Q: What surface does this antibody cover on its target, a cupin domain-containing protein from Salinimicrobium?

A: It covers a patch of strands and loops, where nonpolar side chains and a tyrosine lie among acidic and basic residues. All the structures here, and the effect of every mutation, are computed predictions rather than measurements.

Q: Here is the target: MLVKEIISELPTATKILVRKFEQEAGSHVLAIGLNKDVILKEHKSDIPARILVIKGAVTYIAGEKRTRLELFDEHIIPVGEYHAVQPHEDSIFLVIKK

And here is the starting Fv, with its VH and VL chains: VH: QVQLQESGPGLVKPSETLSLTCTVSGFEMLPYDLHWVRQAPGKGLEWLGVIRGNTKTYYNTPFTSRLTISVDTSKNQFSLKLSSVTAADTAVYYCARDNFGAIQHWGQGTLVTVSS VL: EIVLTQSPDFQSVTPKEKVTITCRASQSVGWSLHWYQQKPDQSPKLLIKHYDALLSGIPSRFSGSGSGTDFTLTINSLEAEDAATYYCQQDEDDLLTFGQGTKLEIK

Here is the predicted structure of the unmutated complex.
Amino acid sequence: MLVKEIISELPTATKILVRKFEQEAGSHVLAIGLNKDVILKEHKSDIPARILVIKGAVTYIAGEKRTRLELFDEHIIPVGEYHAVQPHEDSIFLVIKK
Amino acid sequence: QVQLQESGPGLVKPSETLSLTCTVSGFEMLPYDLHWVRQAPGKGLEWLGVIRGNTKTYYNTPFTSRLTISVDTSKNQFSLKLSSVTAADTAVYYCARDNFGAIQHWGQGTLVTVSS
Amino acid sequence: EIVLTQSPDFQSVTPKEKVTITCRASQSVGWSLHWYQQKPDQSPKLLIKHYDALLSGIPSRFSGSGSGTDFTLTINSLEAEDAATYYCQQDEDDLLTFGQGTKLEIK
């Protein structure tokens, strides 16, 4: 119940919450929870990835570009692009890696 | 283009409050972390504190009782107030912006001298 | 809380030489270690973020390496304009710290 575990911890979390969906082959999916006061600091992906918001709303920040992602919005994360994610409320998003 | 510029009095008397303003342009303030860093003459860089985009502040431990950082988004400004200054507070003061990582954008710095 | 100790404090160097500056953290900072260059009367300039990622516009003679507590800035073939003071900085926790600085001068 990976996402339900994040939901239960989210109101009091002071660090990012991460759960990994176990897969036999091919795909890696992370569920990331951000309390409204917790920012996912700048980092990059070594493989192509996609962010999908499943609770709340966040802003994806890459350099000077900012992209607001509402519930169920998607955004491609290019290989090597440093980015941060700032929540506007308690939020959960998936990171889907190929 | 991202720009930050410090302004304020260059001379402050001991025991008074040092007050500086940073005026920003080329970006919207609220999503970014905004820092104050200082450098005493001939010394290294000293981080003072940050105000985060949701108005949460973090101060370096020696300054928690004396330092206030605030933001005025309508004026594109954030400010520093440091109370009860002494000669040890003489330094060049920098405002700066990070991108939720390293501090990439710096103001030019302004020298503040604490002297009677 | 996290103390960064640079070595050396000062180095007099000859152009074209390889220069190595180290930064040691009092506890692990993961990848959250950054390098700055500061020339006299100028603001600091970010050279390298996340211990090894060179910023756009920074000459390729600069490189960074390290892990956990031990980090290195390397200048592979020193140029005269590289005379400056270099600082490491960590942001692993909410309280940022800088190293004490390393001053490079040209012989």

Numbering each chain sequentially, where do the two proteins meet?

A: In CDR-H3, VH Phe100 rests against target Ile39, Ile61 and Ala84, while VH Asn99 hydrogen-bonds to the backbone of target Gly63. CDR-H1 lies against target Arg66, and VL Lys49 and His50 meet target Glu42 and Tyr82.

Q: What's the likely effect of VH Y32E + VL A53L?

A: Likely a large loss in binding. VH Tyr32 in CDR-H1 originally leans on target Arg66, and VL Ala53 in CDR-L2 sits against target Tyr82. The candidate has no reliable placement on the target, so its new contacts are unknown. Losing the aromatic ring or crowding the target's tyrosine could be responsible, but the mutations cannot be judged separately.

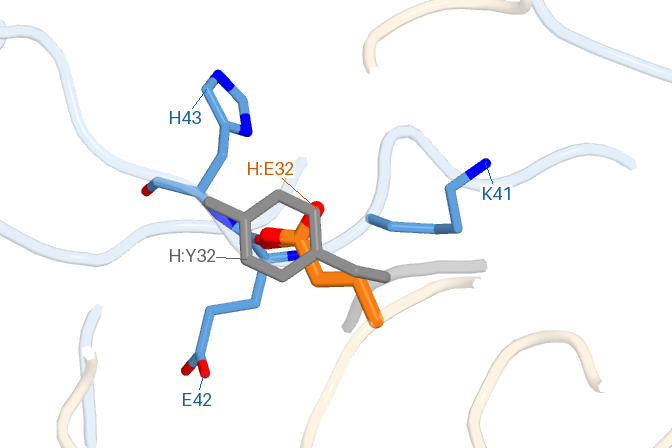
VH Y32E is shown near target Lys41, Glu42 and His43, with the old binder laid onto the new pose, the old side chain gray, the new one orange and target residues blue. Only one of the repeated predictions is pictured each time, with dashes for its possible hydrogen bonds; a bond that most other predictions lack is treated as absent in the text.

Q: Does the VH F100I candidate bind less well than the best design so far?

A: Yes, it is predicted to bind far less well. Besides covering target Ile39, Ile61 and Ala84, VH Phe100 pairs its backbone with that of target Glu42 through a hydrogen bond. With isoleucine, no dependable complex emerges. The side chain stays hydrophobic, but its branched shape may fit poorly where a flat ring lay.

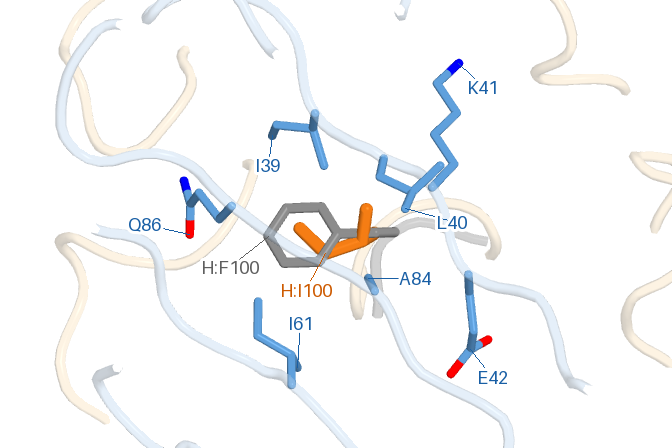
VH F100I is shown with target Ile39, Glu42, Ile61 and Ala84.

Q: If the binder carried VH F100M, would its binding get stronger?

A: No, it is expected to weaken sharply instead. Methionine is nonpolar, unbranched and flexible, yet the ring's contacts again give way to an uncertain docking. This suggests that a greasy side chain alone does not satisfy the surface around target Ile39 and Ile61.

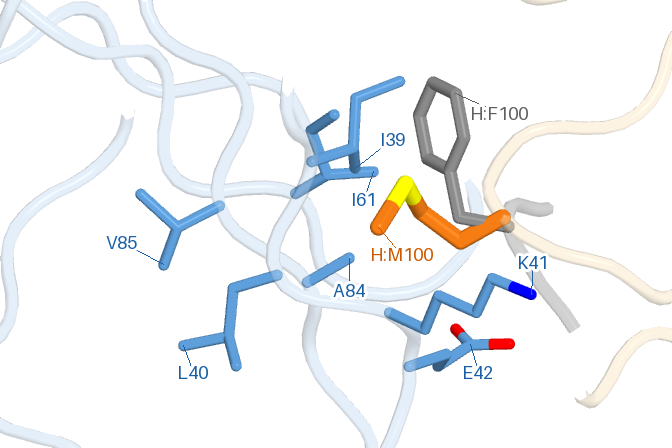
VH F100M is shown with target Ile39, Glu42, Ile61 and Ala84.

Q: What's the likely effect of VH F100N + VL D91R?

A: Likely a large loss. VH Phe100 becomes polar opposite a nonpolar patch. VL Asp91 in CDR-L3, whose backbone hydrogen-bonds to target Lys41, becomes positive beside that positive lysine. Either could hurt, and the modelled complex is too uncertain to tell which does.

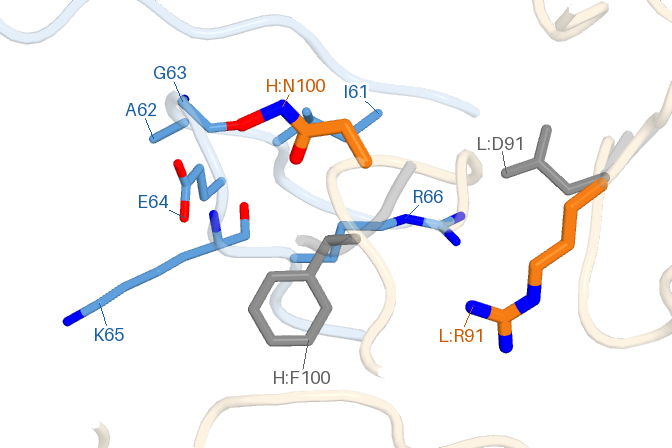
VH F100N + VL D91R is shown with target Ile61 through Arg66, the old binder laid onto the new pose.

Q: Does VH N99L bind less well than the best design so far?

A: Yes, far less well in the prediction. VH Asn99 hydrogen-bonds to the backbone of target Gly63, which leucine's side chain cannot do despite its similar size. The candidate has no trustworthy pose, but leaving that backbone without a polar partner is a plausible cost.

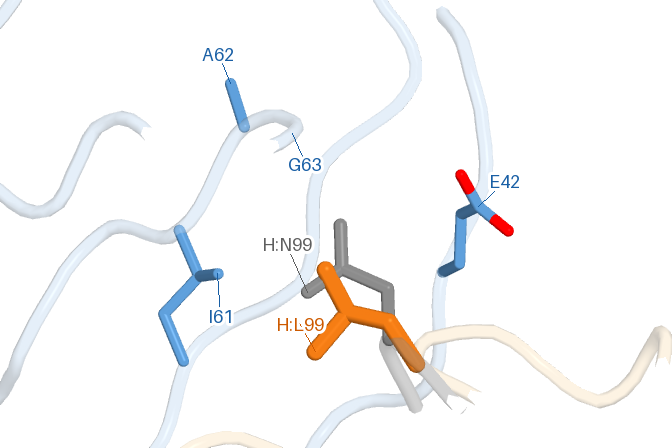
VH N99L is shown with target Glu42, Ile61, Ala62 and Gly63.

Q: If the binder carried VH P31D, would its binding get stronger?

A: Yes, it is predicted to get much stronger. VH Pro31 in CDR-H1 simply rests against target Arg66. Aspartate keeps that contact and adds a hydrogen bond from its own backbone to the arginine. Removing proline's rigid ring may let the loop settle into that bond, and a negative charge should suit the neighborhood. This candidate becomes the best design so far.

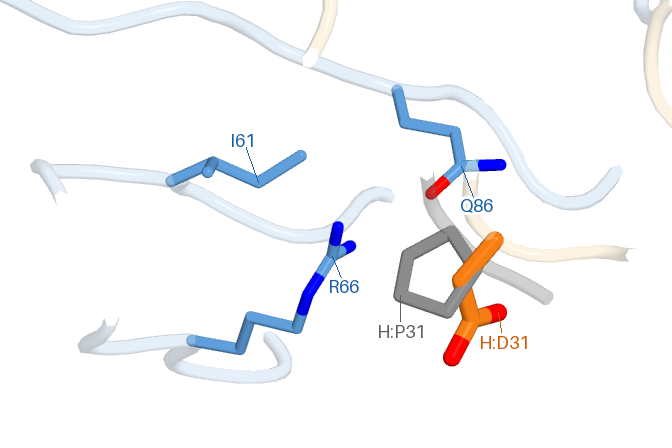
VH P31D is shown with target Ile61, Arg66 and Gln86.

Q: With that mutation carried forward, what's the likely effect of VH F100L?

A: Likely a large loss in binding. VH Phe100 now lies on target Ile39, Ile61 and Gln86, still with its backbone bond to target Glu42. The leucine candidate cannot be placed with confidence. As with isoleucine and methionine, the trouble may be shape, since hydrophobic character is preserved.

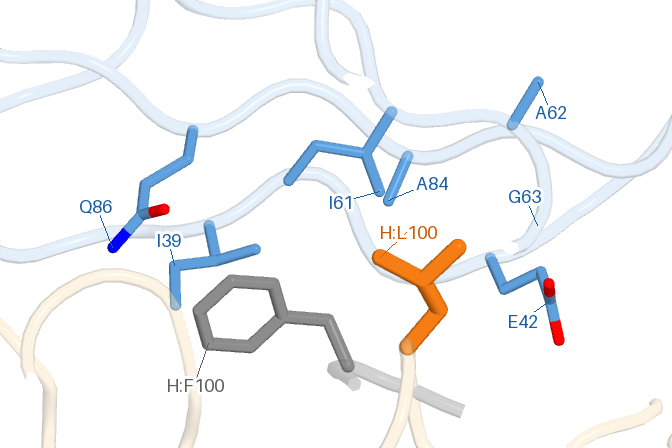
VH F100L is shown with target Ile39, Glu42, Ile61 and Gln86.

Q: Does VH F100S bind less well than the best design so far?

A: Yes, its computed binding is far weaker. Serine offers a small polar group where the ring covered the target's isoleucines, and no convincing arrangement replaces the old one. It probably gives up that packing with nothing to compensate.

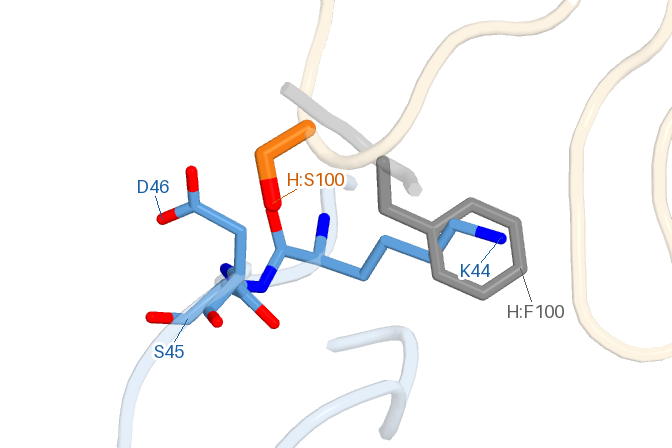
VH F100S is shown with target Lys44, Ser45 and Asp46, the old binder laid onto the new pose.

Q: Would VH G101Y + VL H50T make binding stronger?

A: No, it is expected to weaken greatly. VH Gly101 in CDR-H3 only grazes target Glu42, whereas VL His50 in CDR-L2 hydrogen-bonds to that glutamate and presses against both it and target Tyr82. The new contacts cannot be read reliably. Threonine may be too short to replace histidine, tyrosine may be too bulky for glycine's place, or both.

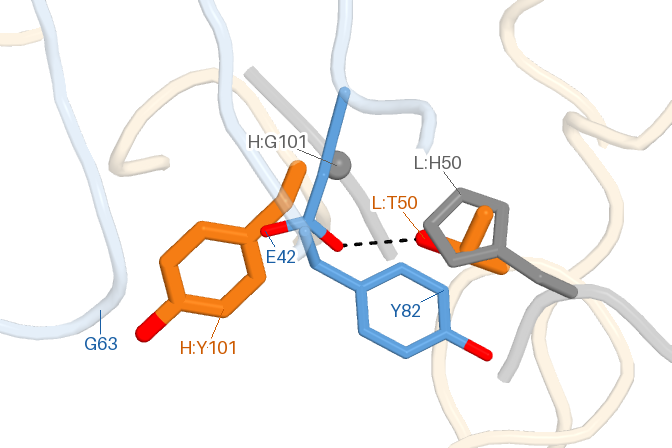
VH G101Y + VL H50T is shown with target Glu42, Gly63 and Tyr82.

Q: What's the likely effect of VH N99W + VL D93W?

A: Likely a large loss. In the best design so far, VH Asn99 hydrogen-bonds to target Arg66 as well as the Gly63 backbone, and VL Asp93 in CDR-L3 brushes target Lys41. With both tryptophans, the binding mode is unresolved. Losing the asparagine's bonds would agree with the VH N99L result, though the VL mutation may contribute.

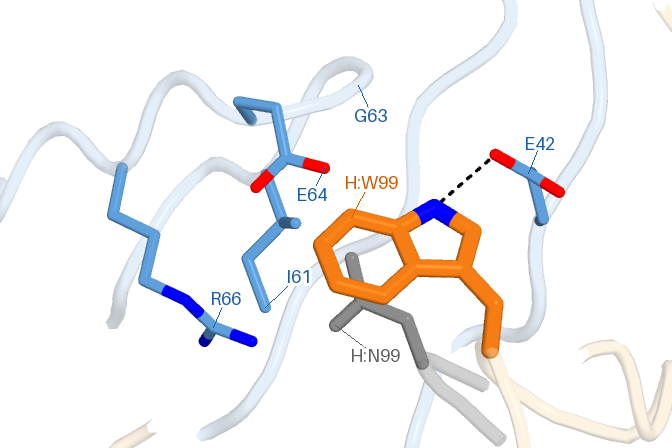
VH N99W is shown with target Glu42, Ile61, Gly63, Glu64 and Arg66.

Q: Does VH E28S + VH A102P bind less well than the best design so far?

A: No, it is predicted to bind better, and both mutations are carried forward. The contacts do not explain why. VH position 28 in CDR-H1 has no lasting contact with the target as either residue, and VH position 102 in CDR-H3 just skims target Glu42 before and after. Proline might steady the loop, but neither mutation can be credited alone.

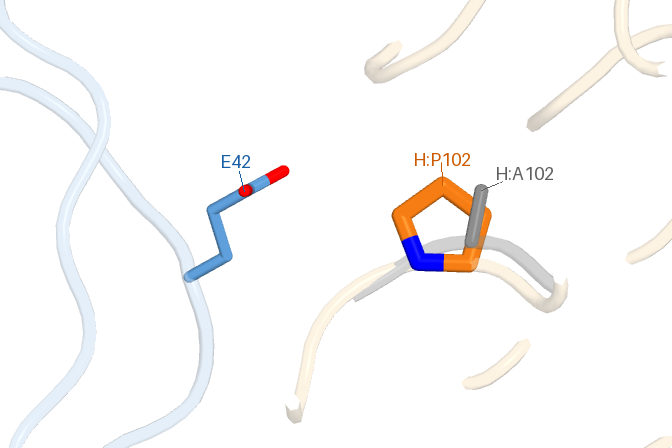
VH A102P is shown with target Glu42.

Q: If the binder carried VL S32Y, would its binding get stronger?

A: No, predicted binding stays about the same. VL Ser32 in CDR-L1 makes no consistent contact with the target. Tyrosine reaches just far enough to brush target Lys41, Glu42 and His43, and neighboring VL Trp31 comes to rest on that histidine. These contacts apparently add little, and the serine stays.

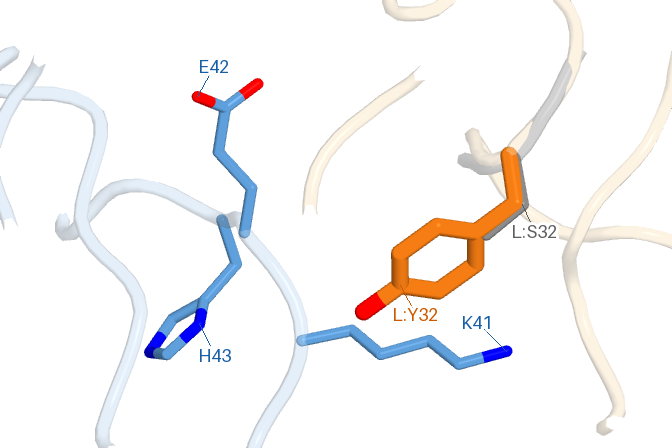
VL S32Y is shown with target Lys41, Glu42 and His43.

Q: What's the likely effect of VH Y32P?

A: Likely a large loss in binding. VH Tyr32 lies against target Arg66, while proline holds no stable contact. VH Asp31 trades its backbone hydrogen bond to that arginine for a salt bridge, and VH Arg97 ends up near the same positive side chain. VH Arg52 also loses its packing against target Ile39, although VH Phe100 regains target Ala84. The tyrosine may help organize the interface around target Arg66, a role the new salt bridge does not seem to replace.

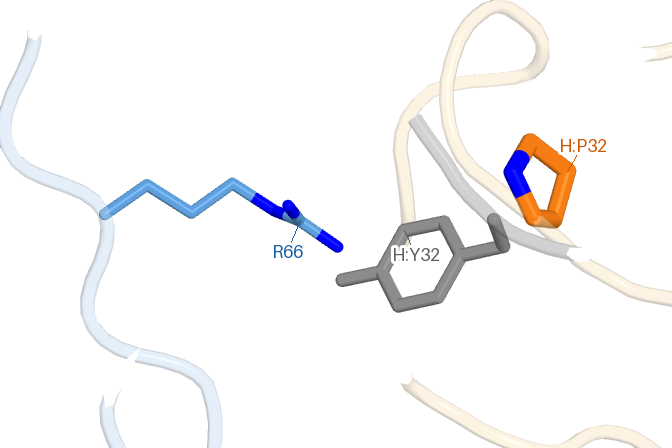
VH Y32P is shown with target Arg66.

Q: Does VH L30S bind less well than the best design so far?

A: No, its modelled binding is better. VH Leu30 in CDR-H1 hardly reaches target Gln86, but with serine the backbone there hydrogen-bonds to it. VH Arg52 in CDR-H2 also gains a hydrogen bond to the backbone of target Asp37. The smaller side chain may allow the loop to sit more favorably. This candidate is now the best design so far.

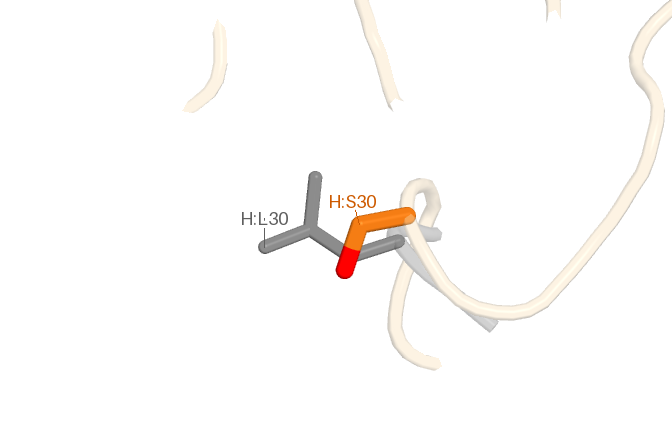
VH L30S is shown, with no target residue close enough to be drawn.

Q: On that background, would VL S32Y make binding stronger?

A: No, binding is again expected to stay about the same. Where serine has no persistent contact, tyrosine makes only glancing ones with target Lys41, Glu42 and His43. They seem too light to matter, and the mutation is left out.

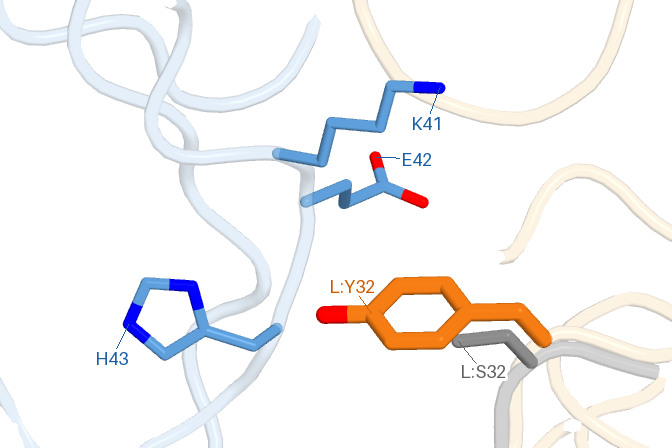
VL S32Y is shown beside target Lys41, Glu42 and His43.

Q: What's the likely effect of VH F100G + VH G101A?

A: Likely no real change, so the best design so far stands. VH Gly100 gives up the ring's contacts with target Ile39, Ile61 and Gln86 but keeps the backbone bond to target Glu42. VH Ala101 sits against that glutamate, which glycine only grazed. VH Asn99 gains packing against target Ile61, and VH Arg97 gains a salt bridge with target Glu64. Meanwhile, the hydrogen bonds from VH Ser30 to target Gln86 and from VH Asn99 to target Arg66 disappear.

The ring is therefore dispensable in this setting. Glycine may let the loop adjust in a way the other replacements do not, or the alanine may compensate; this candidate cannot separate the two.

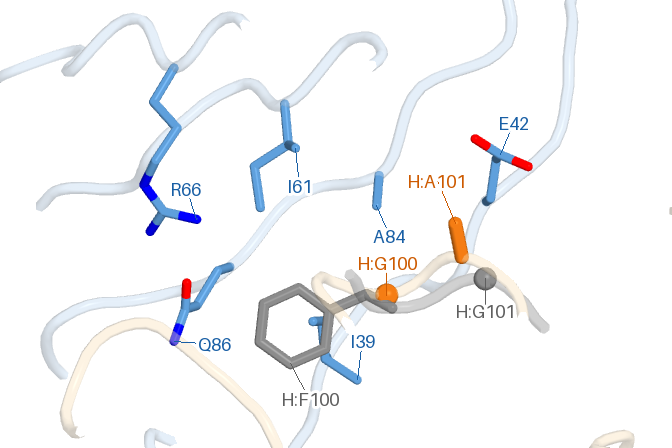
VH F100G + VH G101A is shown with target Ile39, Glu42, Ile61, Arg66, Ala84 and Gln86.

Q: Which design comes out best overall?

A: The one with VH E28S + L30S + P31D + A102P and an unchanged VL. It is predicted to bind far better than the start, with a confidently modelled interface. Its sequence is: VH: QVQLQESGPGLVKPSETLSLTCTVSGFSMSDYDLHWVRQAPGKGLEWLGVIRGNTKTYYNTPFTSRLTISVDTSKNQFSLKLSSVTAADTAVYYCARDNFGPIQHWGQGTLVTVSS VL: EIVLTQSPDFQSVTPKEKVTITCRASQSVGWSLHWYQQKPDQSPKLLIKHYDALLSGIPSRFSGSGSGTDFTLTINSLEAEDAATYYCQQDEDDLLTFGQGTKLEIK

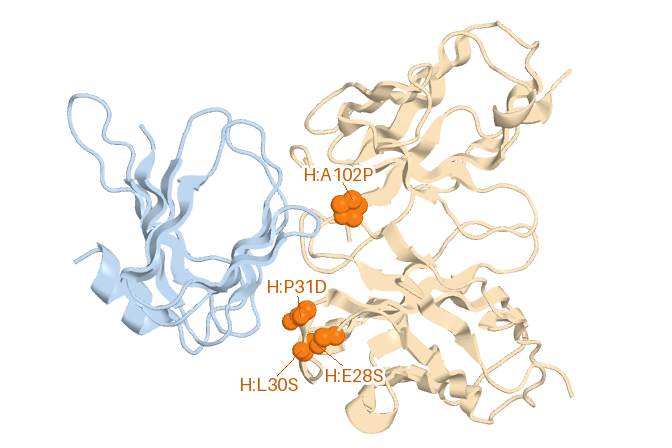
The whole final complex is shown with the target pale blue, the binder pale orange and the side chains that differ from the start as orange spheres.

Q: What does this target want from a binder?

A: In CDR-H3, the predictions favor polar VH Asn99 facing target Gly63 and Arg66, and aromatic VH Phe100 over target Ile39 and Ile61, its backbone bonded to target Glu42. In CDR-H1, they favor small VH Ser30 and acidic VH Asp31, whose backbones bond to target Gln86 and Arg66 respectively, with the ring of VH Tyr32 against that arginine. VH Ser28 and Pro102 are supported only as a pair.

The best design also keeps VL Lys49 and His50 at target Glu42 and Tyr82, small VL Ala53 at that tyrosine, and acidic VL Asp93 and Asp94 at target Lys41, though no candidate isolates their contributions.

The predictions argue against proline at VH 32, hydrophobic replacements at VH 99, and aliphatic or small polar side chains at VH 100, where only glycine together with VH Ala101 matches phenylalanine. Adding a tyrosine that merely brushes the target, as at VL 32, brings no predicted benefit.